Client: The target is a beta/gamma crystallin 'Greek key' domain-containing protein from Hyphomicrobiales: MLLRSLATAAAVILGTHGLVGTASAMGNDPDQNVIRVTSATYGASCRVAPGNATYDVAARCNGLPFCNYKVSYKVLGDPAYGCKKDFQVRYQCGRRGPFQASAPGEAGYGTPVALICK

The starting antibody Fv has heavy (HC) and light (LC) chains, each numbered sequentially: VH: QVQLVQSGGGVVQPRRSLRLSCAASGFTFSGYPMHWVRQAPGKGLEWVAVISQSGFSSYYADSVKGRFTVSRDNSKNTLYLQMNSLRAEDTSVYYCARHSGLTGDSFSPSDPLDTWGQGTLVTVSS VL: QPVLTQPPSASGSPGQRVTISCSGSSSNIGSNKVNWYQQLPGTAPKLLIYSNNKRASGVPDRFSGSKSGTSASLAISGLQSEDEAVYYCAARFWTRVTNYVFGGGTKLTVL

This is the structural model for those sequences.
């Protein structure tokens, strides 16, 4: 049995659907058509450790129906100094997937990467 | 042999600070996310924090946000936990643990913690 | 209350089969892989089962895991005295990295 959570959570408690409240009430159903990040790598073209961005992308995008993730070396660090770093992410939409999104090098100066669950 | 050896525990008074260390060997330390997990005496496991391979991203349990800071020095193969504003409920054995790469060439939030340190007791009492 | 609910205790005689349940929700077990840890008395936890049903290196095949819906189960067949330990299930919330949670633990006694 598979089951089915944060856009702009503008309030003290996690909220969804733009309503101020707990975000967990609206985004936790695993069968919902929402993002679940499985891996993300900043600098895959530069022989970096795979998955080095997974935690940050998941923390920002999971549970949303879409997410414009901004790739920033200030958040992710510089895993390969002097190399033009691309960005790659793999994700699911509920039970559907895998899906991918990417940005070419040099991605780390705020390039947006869109994760979309239709 | 993959090994995590911890140090830095002890008895401290409330509102004081303590820093725990976890020295890694037998693997490429900088290639693995690292975690802290604690266990109050006679109680279960509670996840505390994770830090990315580079050390630039870290995430915390709500119970410790704003008081604890996880960090790493990849040149010294050492993970740290800085614990500030300690409270009696922070009394626990603290474990460091390595985020596994068992599920392939990338790390997932669902991956297990495959190697644990021996644990370090922190007692917060007046 | 723990997010992942386990019975506080379980018991069995040598040679018997015991199961330990772990009950969660759609936001954790229902959408994420479940891991199991064994904690022998006085020691650090050790990874036992990962990805719902895969045994960690060196774990005997009498240990098995499964997941159905929002619940997971650890089964131990051919129970032995050295299996006496506390067993924890663990999972993450799929919406947040920061919500890696353990069950409350099940103390297994071998009679």
């Amino acid at each position: 049995m598979l089951l089915r959570s944060l856009a702009t959570a503008a309030a003290v408690i996690l909220g969804t659907h733009g309503l101020v409240g707990t975000a967990s009430a609206m985004g936790n159903d695993p069968d919902q058509n929402v993002i679940r990040v499985t891996s993300a790598t900043y600098g895959a073209s530069c022989r970096v450790a795979p998955g080095n961005a997974t935690y940050d992308v998941a923390a920002r995008c999971n549970g949303l129906p879409f997410c414009n993730y901004k790739v920033s070396y200030k958040v992710l660090g510089d895993p390969a100094y002097g190399c033009k770093k691309d960005f790659q992410v793999r994700y699911q939409c509920g039970r559907r997937g895998p899906f991918q999104a990417s940005a070419p090098g040099e991605a780390g100066y705020g390039t947006p990467v869109a994760l979309i669950c239709k | 042999q993959v090994q995590l050896v911890q140090s830095g525990g002890g008895v401290v008074q409330p509102r004081r600070s303590l820093r725990l260390s976890c020295a890694a060997s037998g693997f490429t330390f900088s290639g693995y996310p690292m975690h802290w997990v604690r266990q109050a005496p006679g109680k279960g496991l509670e996840w505390v924090a994770v830090i990315s391979q580079s050390g630039f991203s870290s995430y915390y349990a709500d119970s410790v946000k704003g008081r604890f800071t996880v960090s790493r020095d990849n040149s010294k193969n050492t993970l740290y936990l800085q614990m500030n504003s300690l409270r009696a409920e922070d009394t626990s054995v603290y474990y460091c643990a390595r985020h596994s790469g068992l599920t392939g060439d990338s790390f997932s939030p669902s991956d297990p913690l495959d190697t644990w340190g021996q644990g370090t007791l922190v007692t917060v009492s007046s | 209350q723990p997010v992942l609910t386990q019975p506080p205790s379980a018991s069995g005689s040598p040679g018997q089969r015991v199961t330990i349940s772990c009950s969660g929700s759609s936001s954790n077990i229902g959408s994420n892989k479940v891991n199991w840890y064994q904690q022998l008395p006085g020691t650090a936890p050790k990874l036992l089962i990962y990805s719902n049903n895969k045994r960690a290196s060196g774990v005997p095949d009498r240990f098995s895991g499964s997941k159905s819906g929002t619940s997971a189960s650890l089964a131990i067949s051919g129970l032995q005295s050295e299996d006496e330990a506390v067993y924890y299930c663990a999972a993450r919330f799929w919406t947040r990295v920061t919500n890696y949670v353990f069950g409350g633990g099940t103390k297994l006694t071998v009679l």

Consultant: All structures and binding effects here are computed predictions, untested by experiment.

Client: If we swap in HC S106N, does the binder hold onto the target any differently?

Consultant: Yes, it is predicted to lose hold. This CDR-H3 serine rests against target P50, and with asparagine no reliable binding arrangement emerges. The spot may have little room for a larger side chain. The starting design remains the incumbent.

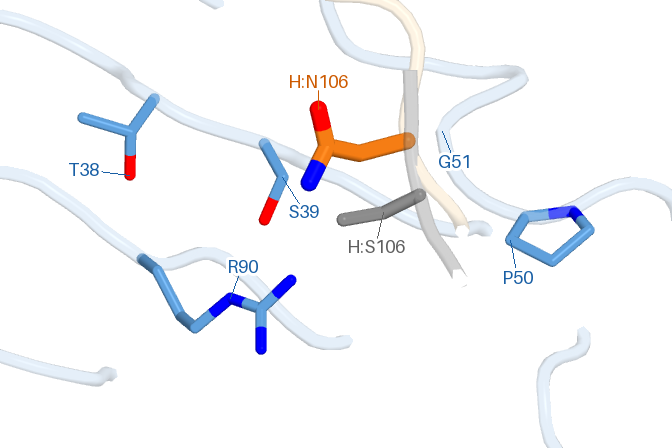
HC S106N near target P50 and G51, with the old side chain gray, the new one orange and target residues blue. Only one of the repeated predictions is pictured each time, with dashes for its possible hydrogen bonds; a bond that most other predictions lack is treated as absent in the text.

Client: Is the interaction likely to be reinforced by HC S106G/HC F107P/LC W94F?

Consultant: Yes, likely reinforced, and all three carry forward. In CDR-H3, glycine only grazes target P50, and proline gives up a backbone hydrogen bond to target T54. In CDR-L3, phenylalanine loses tryptophan's hydrogen bonds but still lies against target P30, V34 and R36. Smaller residues may let the loops settle better, though no single mutation can take the credit.

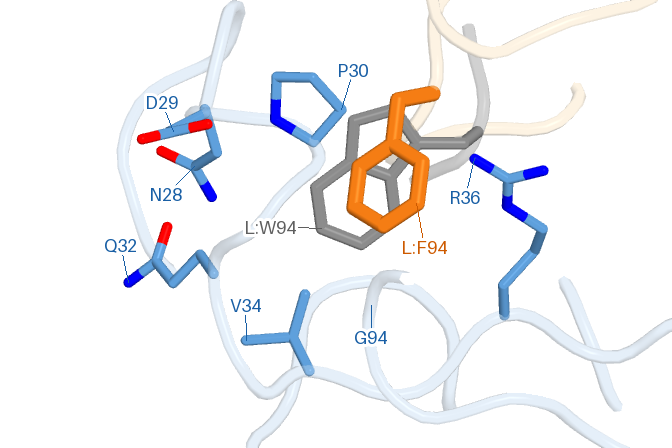
LC W94F with target N28, P30, V34 and R36.

Client: Does LC N99D strengthen the binder's hold?

Consultant: No, predicted binding stays roughly where it was. Neither residue at this CDR-L3 position consistently reaches the target. The binder shifts and trades contacts elsewhere without net benefit, so the incumbent stays.

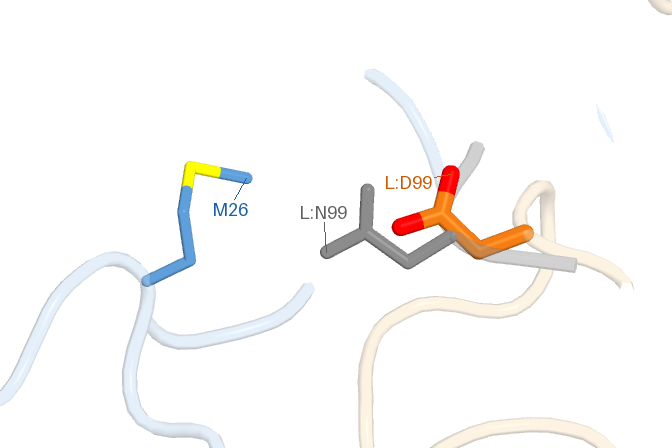
LC N99D with target M26.

Client: Rank HC H99Q/LC R92N against the incumbent: which binds more strongly?

Consultant: The variant is predicted to be stronger, and takes over. In CDR-H3, histidine leans on target Y55, whereas glutamine hydrogen-bonds to it. In CDR-L3, asparagine makes no lasting contact but removes a positive charge beside target R36, plausibly easing repulsion. HC D105 also gains a salt bridge to target R90. Either mutation, or both, could be responsible.

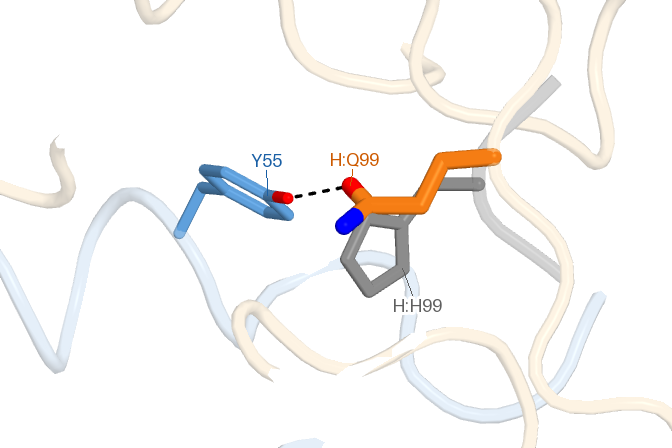
HC H99Q with target Y55.

Client: Would HC S54G/HC S57D/HC S110D strengthen the grip?

Consultant: No, the modelled grip weakens, so they are dropped. In CDR-H2, HC S57 hydrogen-bonds to target D56; aspartate instead puts two negative charges together, a plausible cause. Glycine at HC 54 loses a faint touch on target V75 and L76, while HC 110 has no stable contact either way.

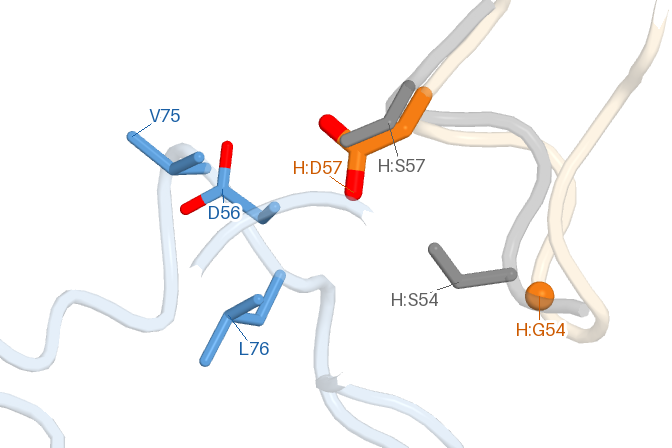
HC S57D/HC S54G with target D56, V75 and L76.

Client: With HC Q53S/HC G106Q, does the binder hold on any differently?

Consultant: Yes, it is predicted to lose much of its hold, with no dependable docking, so the incumbent stays. Serine may be too short to keep HC Q53's hydrogen bond to the target G51 backbone. Glutamine adds bulk near target P50, echoing the first round, but the two effects cannot be separated.

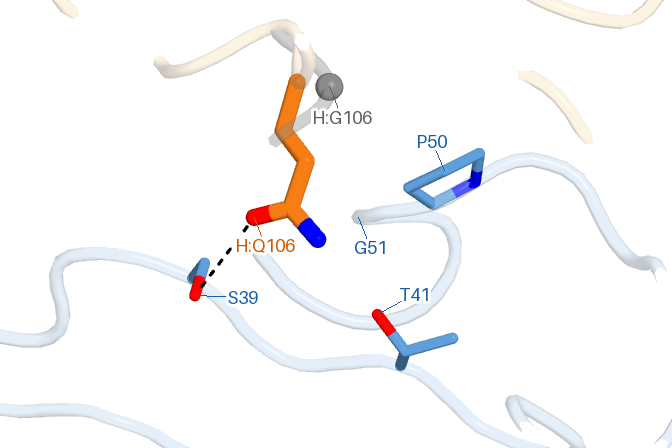
HC G106Q with target S39, T41, P50 and G51.

Client: Is HC S52T likely to reinforce the interaction?

Consultant: Yes, the prediction is a reinforced interaction, and this becomes the incumbent. The CDR-H2 serine only brushes target Y55, while threonine sits against it, probably thanks to its extra methyl group. As the binder adjusts, the LC F94 backbone gains a hydrogen bond to target N62, and LC N32 loses one to target R36.

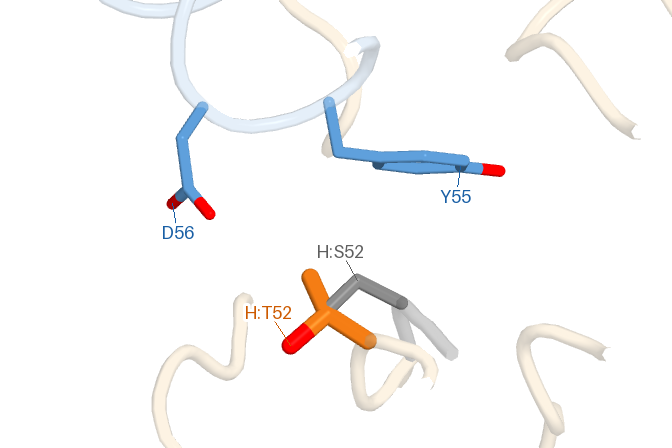
HC S52T with target Y55 and D56.

Client: Does HC Q53E/HC S54R strengthen the hold?

Consultant: No, computed binding gets much weaker, and the pair is discarded. The original CDR-H2 residues hydrogen-bond to the target backbone at G51 and L76. Both bonds disappear, with arginine lying against target P79 instead. Glutamate lacks glutamine's side-chain hydrogen-bond donor, which may explain part of the loss.

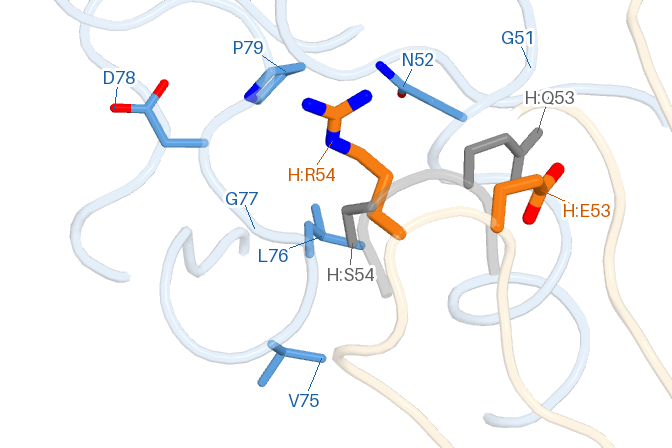
HC Q53E/HC S54R with target G51, L76 and P79.

Client: Between LC F94D and the incumbent, which binds more strongly?

Consultant: The incumbent is predicted to, and it stays. Aspartate forms a salt bridge with target R36, but sacrifices phenylalanine's packing against target G27, N28, V34 and R36, plus the backbone hydrogen bond to target N62. A charge pair apparently cannot replace that broad aromatic contact.

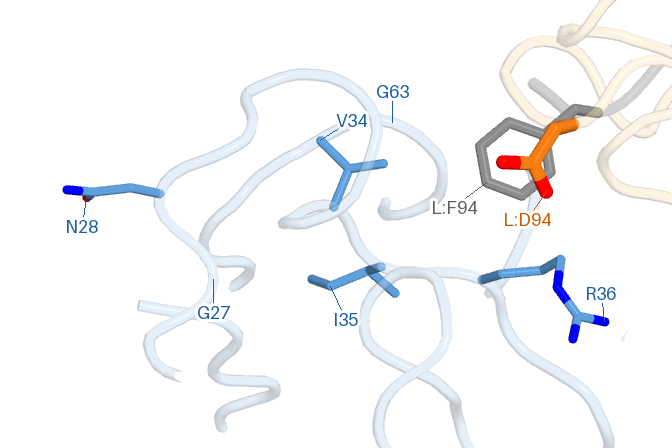
LC F94D with target G27, N28, V34 and R36.

Client: Would HC S57N/HC P109W tighten the grip?

Consultant: No, the expected grip is far weaker, so neither is kept. Asparagine trades serine's hydrogen bond with target D56 for one to the target V75 backbone. In CDR-H3, tryptophan retains proline's contact with target Y55 and also reaches target R36 and V37. These added contacts don't explain the decline; perhaps proline's rigidity shapes the loop.

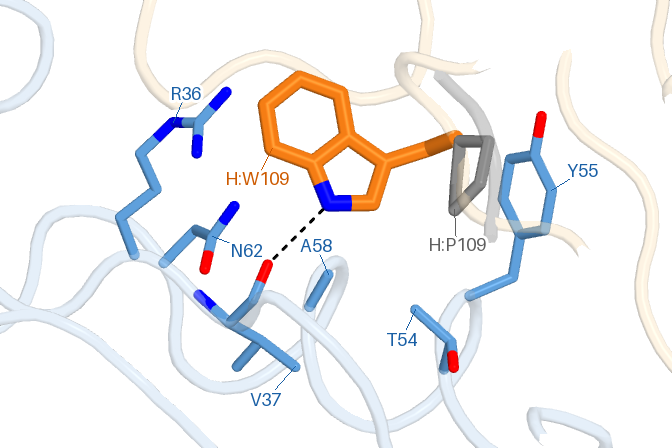
HC P109W with target R36, V37 and Y55.

Client: If we swap in LC S26G, does the hold change?

Consultant: Yes, the modelled hold loosens, so serine stays. This CDR-L1 residue only skims target N28 and P30, and glycine loses even that. The binder also shifts, separating LC T95 from target N28 and breaking LC F94's bond to target N62, so the cost may be indirect.

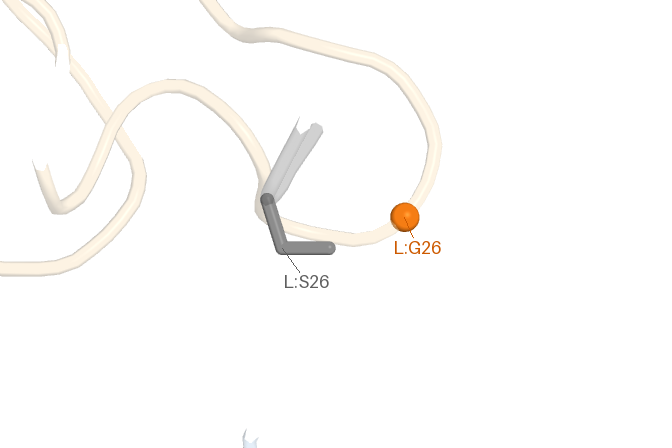
LC S26G, with the old binder laid onto the new pose.

Client: Is the interaction likely to be reinforced by HC Y59G?

Consultant: No, it is predicted to be badly undermined, and the incumbent stands. This CDR-H2 tyrosine hydrogen-bonds to target D56 and rests on target A59; glycine does neither. HC S57 also loses its bond to target D56, and HC V50 and HC Q99 lose contacts with target Y55, suggesting that the tyrosine steadies the whole patch.

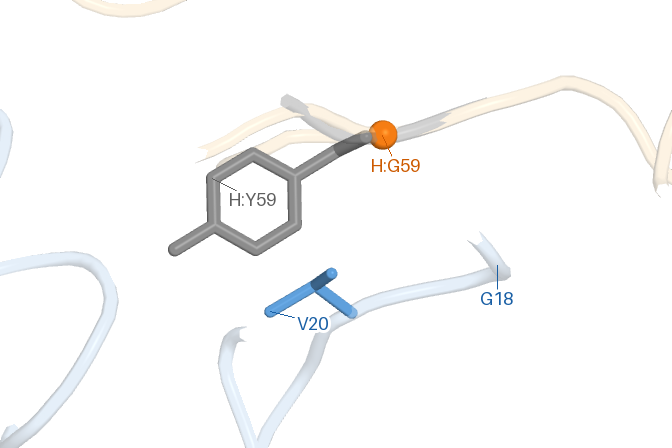
HC Y59G with target G18 and V20, the old binder laid onto the new pose.

Client: Does HC Y59V strengthen binding?

Consultant: No, predicted binding again gets much weaker, and tyrosine is retained. Valine is hydrophobic, but short and without a hydroxyl, and it keeps neither contact with target D56 or A59. The position seems to need tyrosine's reach, its polar tip, or both.

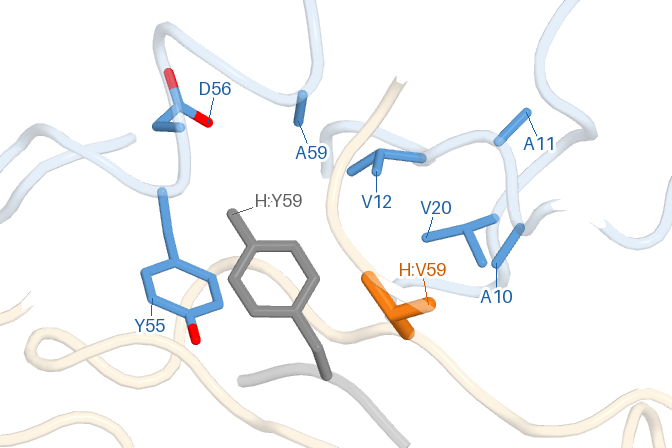
HC Y59V with target Y55, D56 and A59.

Client: Rank LC V97F against the incumbent: which is stronger?

Consultant: The variant appears stronger in the predictions and becomes the incumbent. Curiously, the CDR-L3 valine nestles against target Y55, A58 and A59, while phenylalanine has no persistent target contact. The binder repositions: HC H35 gains a hydrogen bond to target Y55, HC F56 moves from target V75 to L76, and LC F93 meets target R36, although HC T52 loses its packing on target Y55. The benefit presumably comes from this rearrangement.

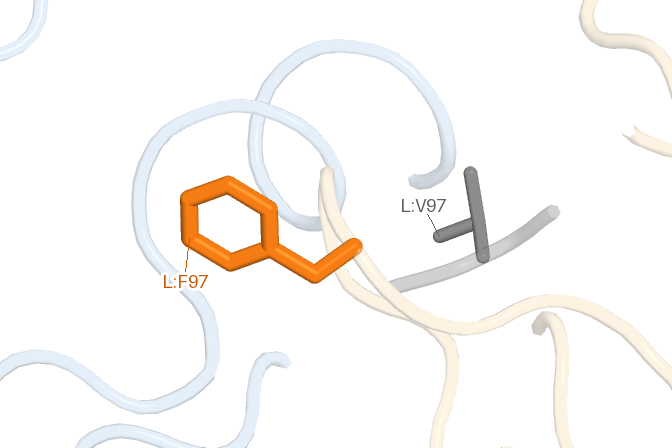
LC V97F, with the old binder laid onto the new pose.

Client: Would HC P107S/HC S108Y/LC S31Q strengthen the grip?

Consultant: No, the computed grip weakens greatly, and all three are dropped. In CDR-H3, light contacts around target T54 give way to serine grazing target T38 and tyrosine pressing on target G51. In CDR-L1, the backbone hydrogen bond to target R36 disappears. HC Q53 also loses its bond to target G51, possibly through crowding, but blame cannot be assigned to one mutation.

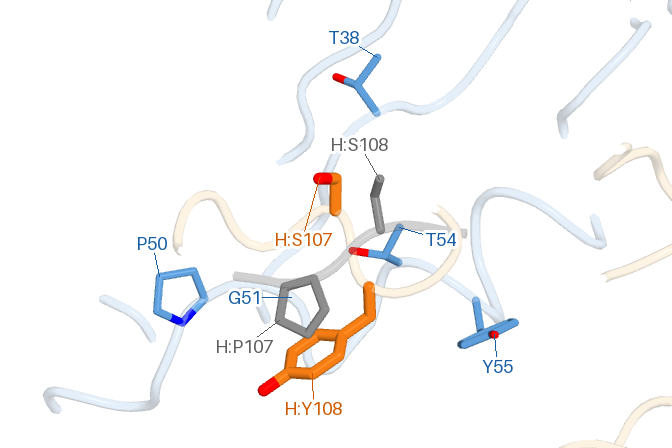
HC P107S/HC S108Y with target T38, P50, G51 and T54.

Client: With LC S27I, does the binder hold on any differently?

Consultant: Not really; the prediction is about the same as before. Isoleucine in CDR-L1 reaches target D31, where serine has no regular contact, but a hydrophobic group probably gains little beside a carboxylate. The incumbent stays.

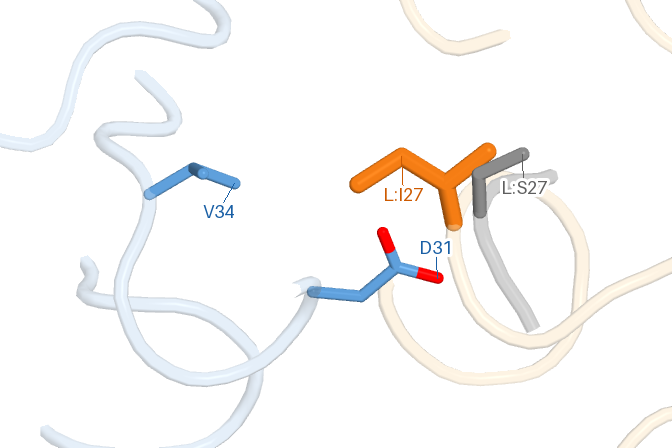
LC S27I with target D31 and V34.

Client: Which design comes out best overall?

Consultant: The one carrying HC S52T/HC H99Q/HC S106G/HC F107P and LC R92N/LC W94F/LC V97F, predicted to bind far better than the start: VH: QVQLVQSGGGVVQPRRSLRLSCAASGFTFSGYPMHWVRQAPGKGLEWVAVITQSGFSSYYADSVKGRFTVSRDNSKNTLYLQMNSLRAEDTSVYYCARQSGLTGDGPSPSDPLDTWGQGTLVTVSS VL: QPVLTQPPSASGSPGQRVTISCSGSSSNIGSNKVNWYQQLPGTAPKLLIYSNNKRASGVPDRFSGSKSGTSASLAISGLQSEDEAVYYCAANFFTRFTNYVFGGGTKLTVL

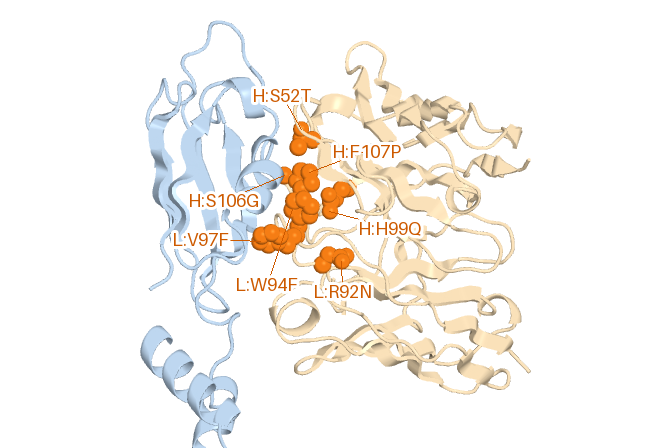
The final complex, with the target pale blue, the binder pale orange and side chains that differ from the start as orange spheres.

Client: What does this target want from a binder?

Consultant: The predictions favor surrounding target Y55 with nonpolar packing from HC P33, HC V50, HC P109 and LC F94, and hydrogen bonds from HC H35, HC Q99 and LC Y100. Target D56 suits neutral hydroxyl partners, HC S57 and especially HC Y59. Nearby, polar HC Q53 and HC S54 bond to the target backbone, while aromatic LC F93 covers target R36. Threonine at HC 52 and phenylalanine at LC 97 each help on their own, the latter apparently indirectly.

They disfavor shrinking HC Y59, aspartate at LC 94 and glycine at LC 26, and suggest keeping HC 106 small. Less certainly, since the evidence comes from combined mutations, they argue against like charges beside target D56 or R36 and bulky aromatics at HC 108 or HC 109.